A tyrosine on the last strand of this Bacillaceae KTSC domain-containing protein sits where both chains of an antibody Fv meet it. The heavy chain (HC) packs against it, while the light chain (LC) hydrogen-bonds to its backbone.

Target sequence: MQLQAINSSKIEAVGYDNNGMILRLKFKYITCDYYEVPSEVYRNFMAASSKNGYFTKHIKNSYRYCIV

Starting Fv: VH: EVQLVQSGAEVKKPGSSVKVSCKASGGSFDYSTFNWVRQAPGQGLEWMGGILHFLGVINYAQKFQGRVTITADESTSTAYMELSSLRSEDTAVYFCAREEYGEDGSIEIWGQGTMVTVSS VL: QSVLTQPPSASGTPGLRVTISCSGSSSNIVLHGFNWYQHLPGTAPKLLIHSDSKRASGVPDRFSGSKSGTSASLAISGLQSEDEADYYCAAWDIRLQSTVFGGGTKLTVL

A model of the two together, with the target as the first chain:
């Protein structure tokens, strides 16, 4: 999965695997994969004015994850 | 040099609570996951839960859900585990253990252990 | 439901090779890979192997790990008396959002 850089205070890059429904978030020193993430959530994250705010509210505690 | 130093041994009565501290030095406190693992006499290692302070994420083993509270204080570089409603079966050595950055789930750094004895 | 099953005991002869198995019951457990710990009673556990087969710093190369499907194996060649210890496999279970340890294997060196 390819990552794209984004403008956020916490999240440096993001990738999404539409077929696997996997959202990858790269932070400064760790990268997390979030599982069973609908493509709508990814699109809303990318459209959010605060990506950190969207992550905290809608992603952080809503999906199973693994540090990769 | 990365180290974890735990609070001292405790003797508790059934029905009470215990709070074990784990002081971390070195490494990145925020980007480490602090795990709590216990071993009762004659038993294997048992994971209780862990906290990743940077993300504010806490996971608990199902067995301990509702009885265990795991916290972290970045300003003092200290993680805590509190176990409530203690029973004799909770007599064990309690370890704090640190995953540095956590990318393969390996737990590299272990505290010395804290003996908690629950007796009437 | 993820469970890591290990034999409760194993034995080996000095200088020879012993293996310790770890059987997982679910594919949810394989994503991070398997880790292995050595535990001497009265001390803290020590990481031996991470990511299925990578030795932790300072671990002798006579310790090796492997994975096949949802199962893992720890091998110790050139077995020494100081290798007598308890050995635990571990992995992250994505469904449970928990670290799971196997039941442990007590290794005796005869």
């Amino acid at each position: 999965m390819q990552l794209q850089a984004i403008n956020s205070s916490k999240i440096e890059a993001v990738g999404y695997d539409n077929n696997g429904m996997i959202l990858r978030l790269k932070f400064k020193y760790i990268t997390c994969d979030y599982y069973e993430v609908p493509s709508e959530v990814y699109r809303n994250f990318m459209a959010a004015s605060s990506k950190n705010g969207y992550f905290t509210k809608h992603i952080k505690n809503s999906y199973r994850y693994c540090i990769v | 040099e990365v180290q974890l130093v735990q609070s001292g041994a405790e003797v508790k009565k059934p029905g009470s609570s215990v709070k074990v501290s784990c002081k971390a030095s070195g490494g990145s406190f925020d980007y480490s996951t602090f795990n709590w693992v216990r071993q009762a006499p004659g038993q294997g290692l048992e994971w209780m839960g862990g906290i990743l302070h940077f993300l504010g994420v806490i996971n608990y083993a199902q067995k301990f859900q509702g009885r265990v509270t795991i916290t972290a204080d970045e300003s003092t570089s200290t993680a805590y585990m509190e176990l409530s409603s203690l029973r004799s079966e909770d007599t064990a050595v309690y370890f704090c253990a640190r995953e540095e950055y956590g990318e393969d789930g390996s737990i590299e750094i272990w505290g010395q252990g804290t003996m908690v004895t629950v007796s009437s | 439901q993820s469970v890591l099953t290990q034999p409760p005991s194993a034995s080996g002869t000095p200088g020879l090779r012993v293996t310790i198995s770890c059987s997982g019951s679910s594919s949810n457990i394989v994503l991070h890979g398997f880790n292995w710990y050595q535990h001497l009673p009265g001390t803290a556990p020590k990481l031996l192997i991470h990511s299925d087969s990578k030795r932790a710093s300072g671990v002798p190369d006579r310790f090796s790990g492997s994975k096949s499907g949802t199962s893992a194996s720890l091998a110790i060649s050139g077995l020494q008396s100081e290798d007598e210890a308890d050995y635990y496999c571990a992995a992250w279970d994505i469904r449970l959002q928990s670290t799971v340890f196997g039941g442990g294997t007590k290794l005796t060196v005869l």

That tyrosine is Y65. The LC follows its strand from R64 to I67, and the HC covers the F27–I30 loop. Antibody residues carry HC or LC and are numbered sequentially along each chain; unlabelled residues are the target's. Every structure and every effect on binding here is computed, not measured.

## Step 1: HC L55V, HC Y101S, LC I94M

HC L55 lies against F27, I30 and F55, with a backbone hydrogen bond to K60. HC Y101 covers Y29 and I30, and LC I94 touches Y35 and R64. With all three replaced, the modelled interaction gets much weaker, so the starting Fv remains the working design. No reliable complex emerges, though shrinking both HC side chains plausibly costs hydrophobic packing.

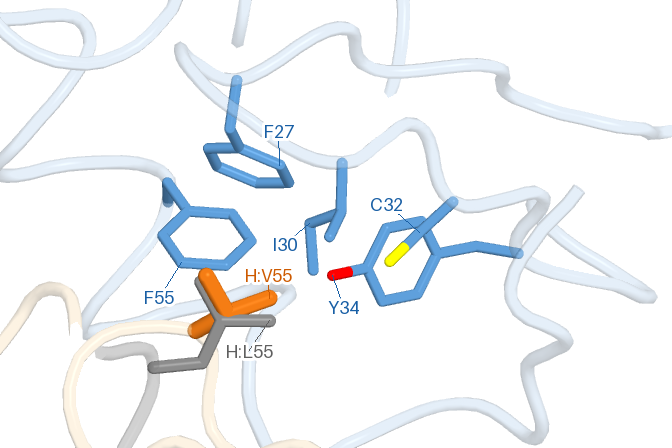
HC L55V near F27, I30 and F55, with the old side chain gray, the new one orange and target residues blue. The close-ups each come from a single predicted structure, whose polar contacts are dashed; the discussion ignores those that don't recur across predictions.

## Step 2: HC Y31G, L52Y, G56D

HC Y31 rests on Y29 and I30, HC L52 grazes I30 and I67, and HC G56 just reaches K60. The variant is expected to be a far weaker binder and is dropped. It docks differently: HC Y52 meets F27 and I30, HC D56 forms a salt bridge with K60, and HC G31 only brushes Y29. Losing the ring over the loop may outweigh these gains.

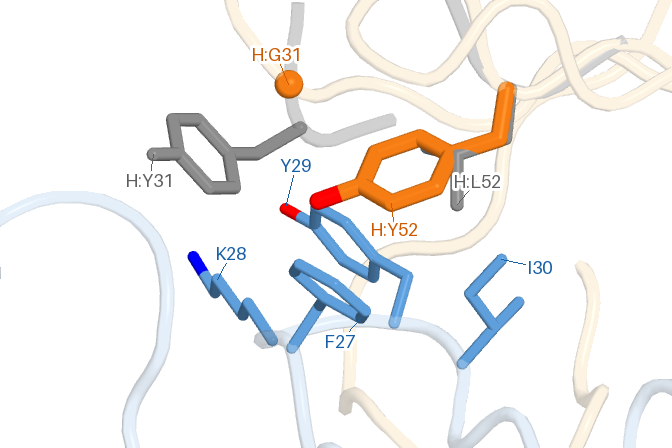
HC L52Y and Y31G beside F27–I30, with the old binder superimposed on the new pose.

## Step 3: HC H53V

HC H53, in CDR-H2, has no consistent partner on the target. Valine makes the modelled interaction stronger and enters the working design. It makes no lasting contact either, but neighbouring HC L52 now settles on I30, suggesting that the β-branched side chain helps shape the loop.

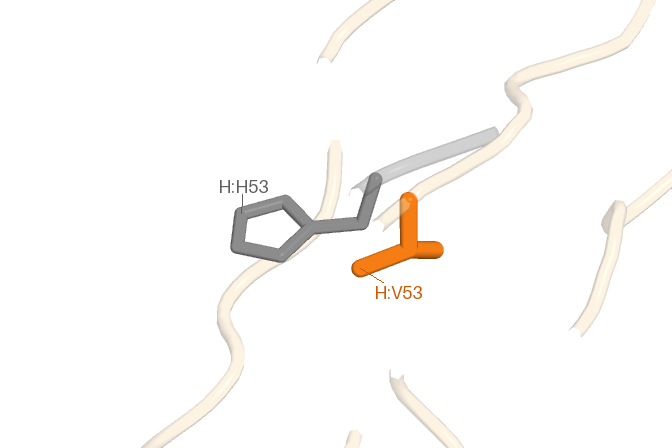
HC H53V, with no target residue near enough to draw.

## Step 4: HC L55Y, V57I, Y101M

HC L55 contacts F27, F55 and K60, HC V57 lies against K60 and Y65, and HC Y101 covers Y29 and I30. The modelled interaction weakens sharply, and nothing is kept. Without a dependable structure, crowding in CDR-H2 and loss of the CDR-H3 ring are only guesses.

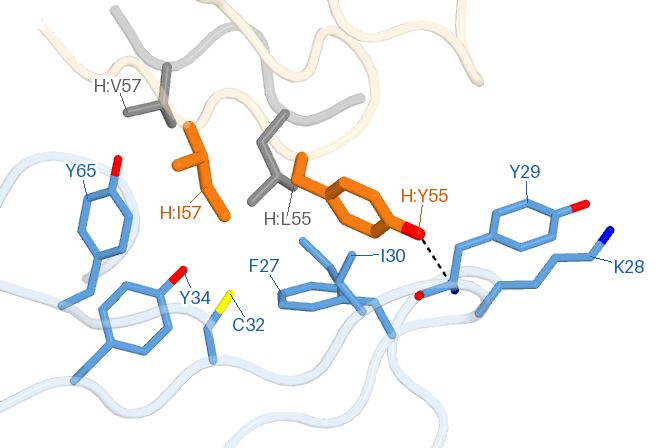
HC L55Y and V57I with F27–I30, Y34 and Y65.

## Step 5: HC F54L, V57T, I107L

HC F54 touches K10 and F27, HC V57 touches K60 and Y65, and HC I107 has no regular contact. A much weaker binder is expected, so the working design stands. HC L54 retains only F27, and HC T57 only Y65. Although HC Y31 gains K28 and LC H32 gains V68, both HC Y31 and HC Y101 leave I30, which may be the costlier change.

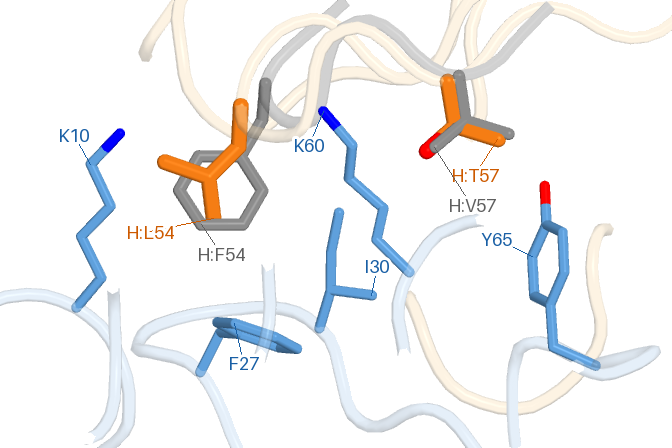
HC F54L and V57T with K10, F27, K60 and Y65.

## Step 6: HC F54Y, LC R95K, LC Q97H

HC F54 sits on K10 and F27. In CDR-L3, LC R95 makes a backbone hydrogen bond to R64, while LC Q97 lies along R64 and Y65 and bonds to the latter's backbone. The modelled interaction becomes far weaker, and the set is discarded. The docking is too uncertain to read, but histidine may be unable to reproduce glutamine's hydrogen bond.

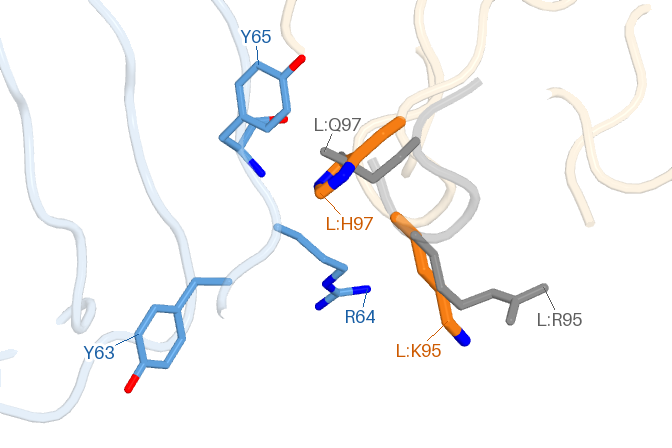
LC Q97H and R95K beside Y63, R64 and Y65.

## Step 7: HC Y31Q, N59S, Y101M

Both HC tyrosines cover Y29 and I30, and HC N59 hydrogen-bonds to Y65. This variant is expected to bind much more weakly and is set aside. HC M101 keeps both partners, but HC Q31 loses I30 and the shorter HC S59 scarcely reaches Y65. New contacts from HC F54 to Y29 and HC L55 to I30 apparently cannot compensate.

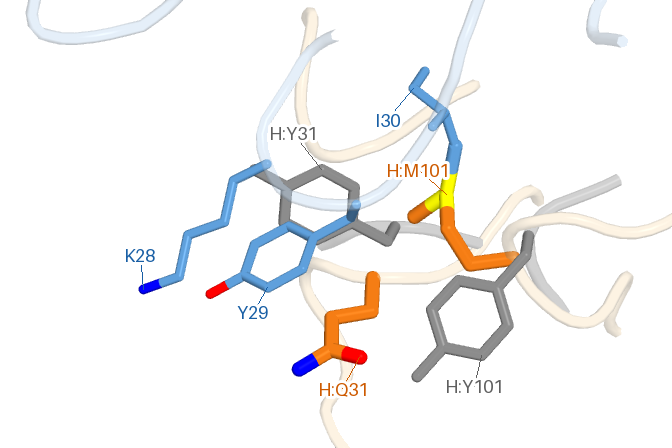
HC Y101M and Y31Q around K28, Y29 and I30.

## Step 8: HC L52F, F54L, E99I

HC L52 touches I30, HC F54 touches K10 and F27, and HC E99 has no stable partner. The modelled interaction gets stronger, and all three substitutions carry forward. HC F52 spans I30, C32, Y65 and I67, while HC L54 keeps F27 and HC I99 remains unengaged. HC Y31 adds K28 and HC Y101 adds I67. Broader hydrophobic burial is a plausible cause, though no substitution can be credited alone.

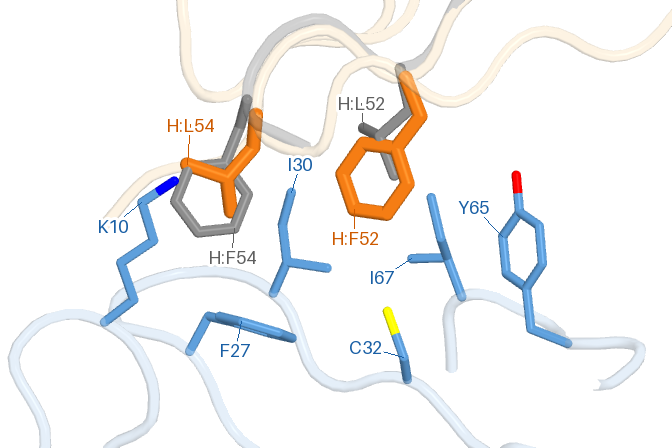
HC L52F and F54L among F27, I30, C32, Y65 and I67.

## Step 9: HC F52L, HC E103P, LC V30R

HC F52 covers the patch just described, HC E103 skims Y29, and LC V30 makes no persistent contact. The result is expected to be a stronger binder and becomes the working design. The restored HC L52 holds only I67, but HC P103 rests on Y29 and LC R30 forms a salt bridge with E36. The charge pair and proline's fit against an aromatic ring may together repay the lost packing.

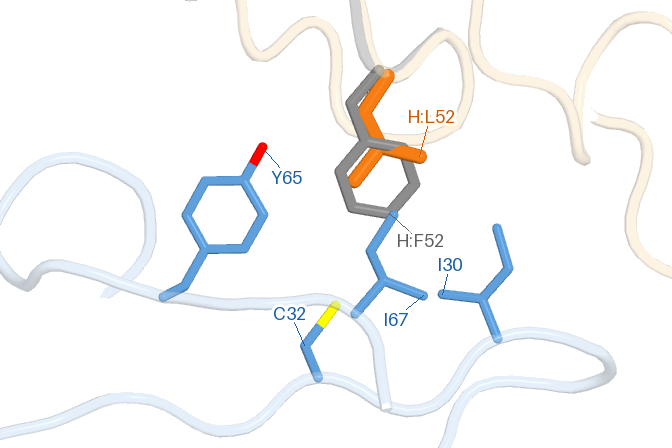
HC F52L with I30, C32, Y65 and I67.

## Step 10: HC G102M

HC G102, in CDR-H3, grazes Y29. Methionine leaves the modelled interaction about the same and is not adopted. It too only grazes Y29, so the added side chain probably buries little.

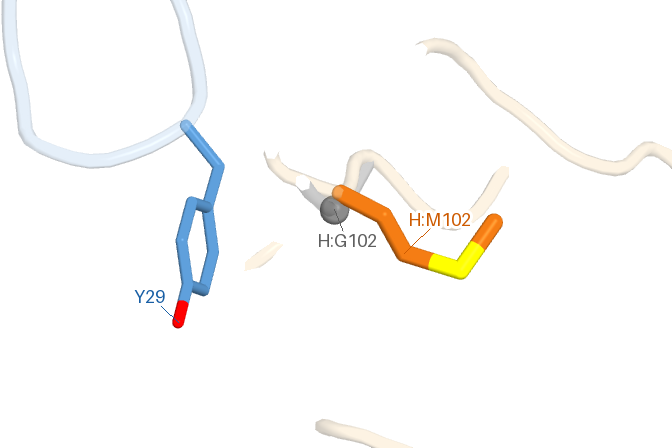
HC G102M beside Y29.

## Step 11: HC L55F

HC L55 sits against the target's F27 and F55, with a backbone hydrogen bond to K60. Predicted binding is essentially unchanged, and leucine stays. The ring keeps those contacts and adds packing against K60, and HC Y31 bonds to the K28 backbone. However, HC L54 loses F27, so gains and losses may cancel.

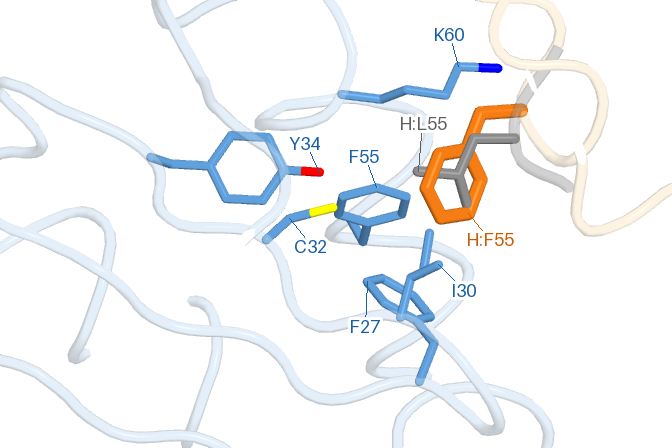
HC L55F among the target's F27, Y34, F55 and K60.

## Step 12: HC Y31V, HC V57W, LC W92Y

HC Y31 spans K28 to I30, and HC V57 touches K60 and Y65. LC W92 lies on Y65 and C66 and bonds to the Y65 backbone. The modelled interaction gets much weaker, and none is retained. HC W57 adds Y34 and LC I94 gains C66, but HC V31 holds only Y29, and LC Y92 stops packing against Y65 despite keeping the bond. Reduced aromatic coverage is a likely cost.

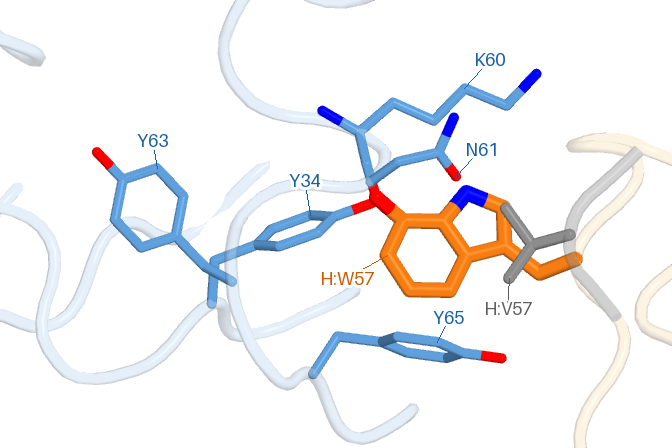
HC V57W with Y34, K60, Y63 and Y65.

## Step 13: HC P103E, HC D104T, LC R95N

HC P103 rests on Y29, HC D104 lacks a regular partner, and LC R95 bonds to R64. The variant is expected to bind about equally well, leaving the working design unchanged. HC E103 loosens on Y29, while LC I94 gains C66. LC N95 preserves the R64 bond, presumably because a backbone interaction depends little on the side chain.

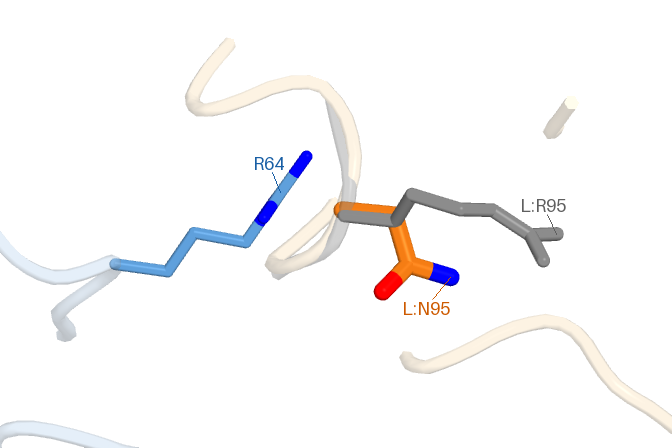
LC R95N beside R64.

## Step 14: HC V57T, P103E, G105P

HC V57 contacts K60 and Y65, HC P103 contacts Y29, and HC G105 touches nothing consistently. The modelled interaction holds roughly level, and the set is not kept. HC T57 retains only Y65, HC E103 lies on Y29, and HC P105 finds no partner. LC H32 loses its bond to the I67 backbone; the contacts do not explain why the losses cost so little.

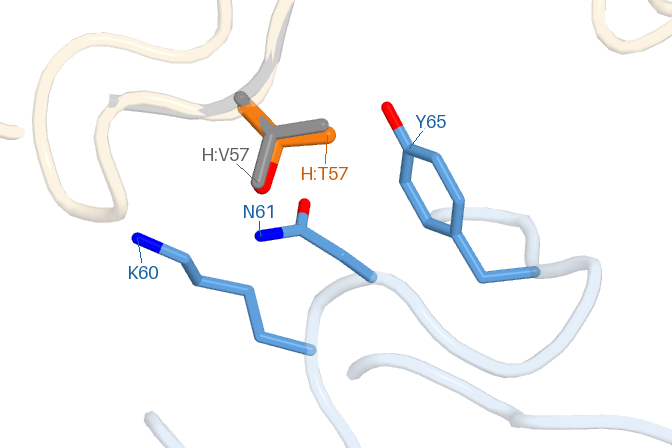
HC V57T with K60, N61 and Y65.

## Step 15: HC P103L

HC P103 lies against Y29. With leucine, neither a stronger nor a weaker binder is expected, so proline remains. Leucine meets the same tyrosine, suggesting that this spot accepts varied side chains.

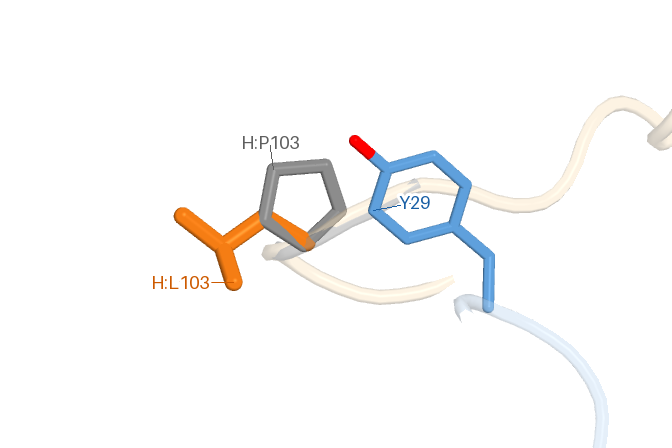
HC P103L beside Y29.

## The resulting design

The best design overall comes from step 9 and is expected to be a far stronger binder than the starting Fv. It carries HC H53V, F54L, E99I and E103P, plus LC V30R, and its interface is confidently predicted.

Final Fv: VH: EVQLVQSGAEVKKPGSSVKVSCKASGGSFDYSTFNWVRQAPGQGLEWMGGILVLLGVINYAQKFQGRVTITADESTSTAYMELSSLRSEDTAVYFCARIEYGPDGSIEIWGQGTMVTVSS VL: QSVLTQPPSASGTPGLRVTISCSGSSSNIRLHGFNWYQHLPGTAPKLLIHSDSKRASGVPDRFSGSKSGTSASLAISGLQSEDEADYYCAAWDIRLQSTVFGGGTKLTVL

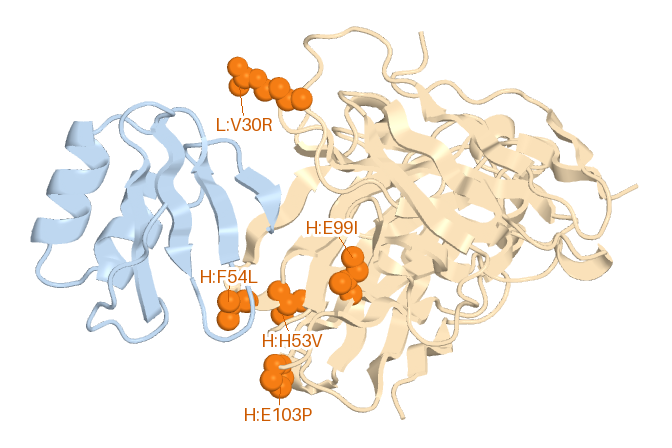
The whole final complex, with the target pale blue, the binder pale orange and side chains that differ from the start as orange spheres.

## What this target wants

The predictions favor tyrosines at HC 31 and HC 101, covering Y29 and I30. Every variant replacing either is expected to bind far more weakly, although each carries other substitutions too. CDR-H2 supplies moderate hydrophobic side chains: HC L52 on I67, HC L54 and HC L55 on F27, and HC V57 against K60 and Y65. Valine at HC 53 gives the only gain isolated to one substitution, apparently indirectly.

Along R64–I67, the favored design keeps hydrogen bonds from HC N59, LC H32, LC W92 and LC Q97, with the tryptophan also packing against the strand. Arginine at LC 30 complements E36, though its share of the gain is unresolved. HC 103 appears permissive, and extra bulk at HC 55 or HC 102 brings no predicted benefit. Above all, the models argue against uncovering I30 or giving up the packing and hydrogen bonds around Y65 for new contacts elsewhere.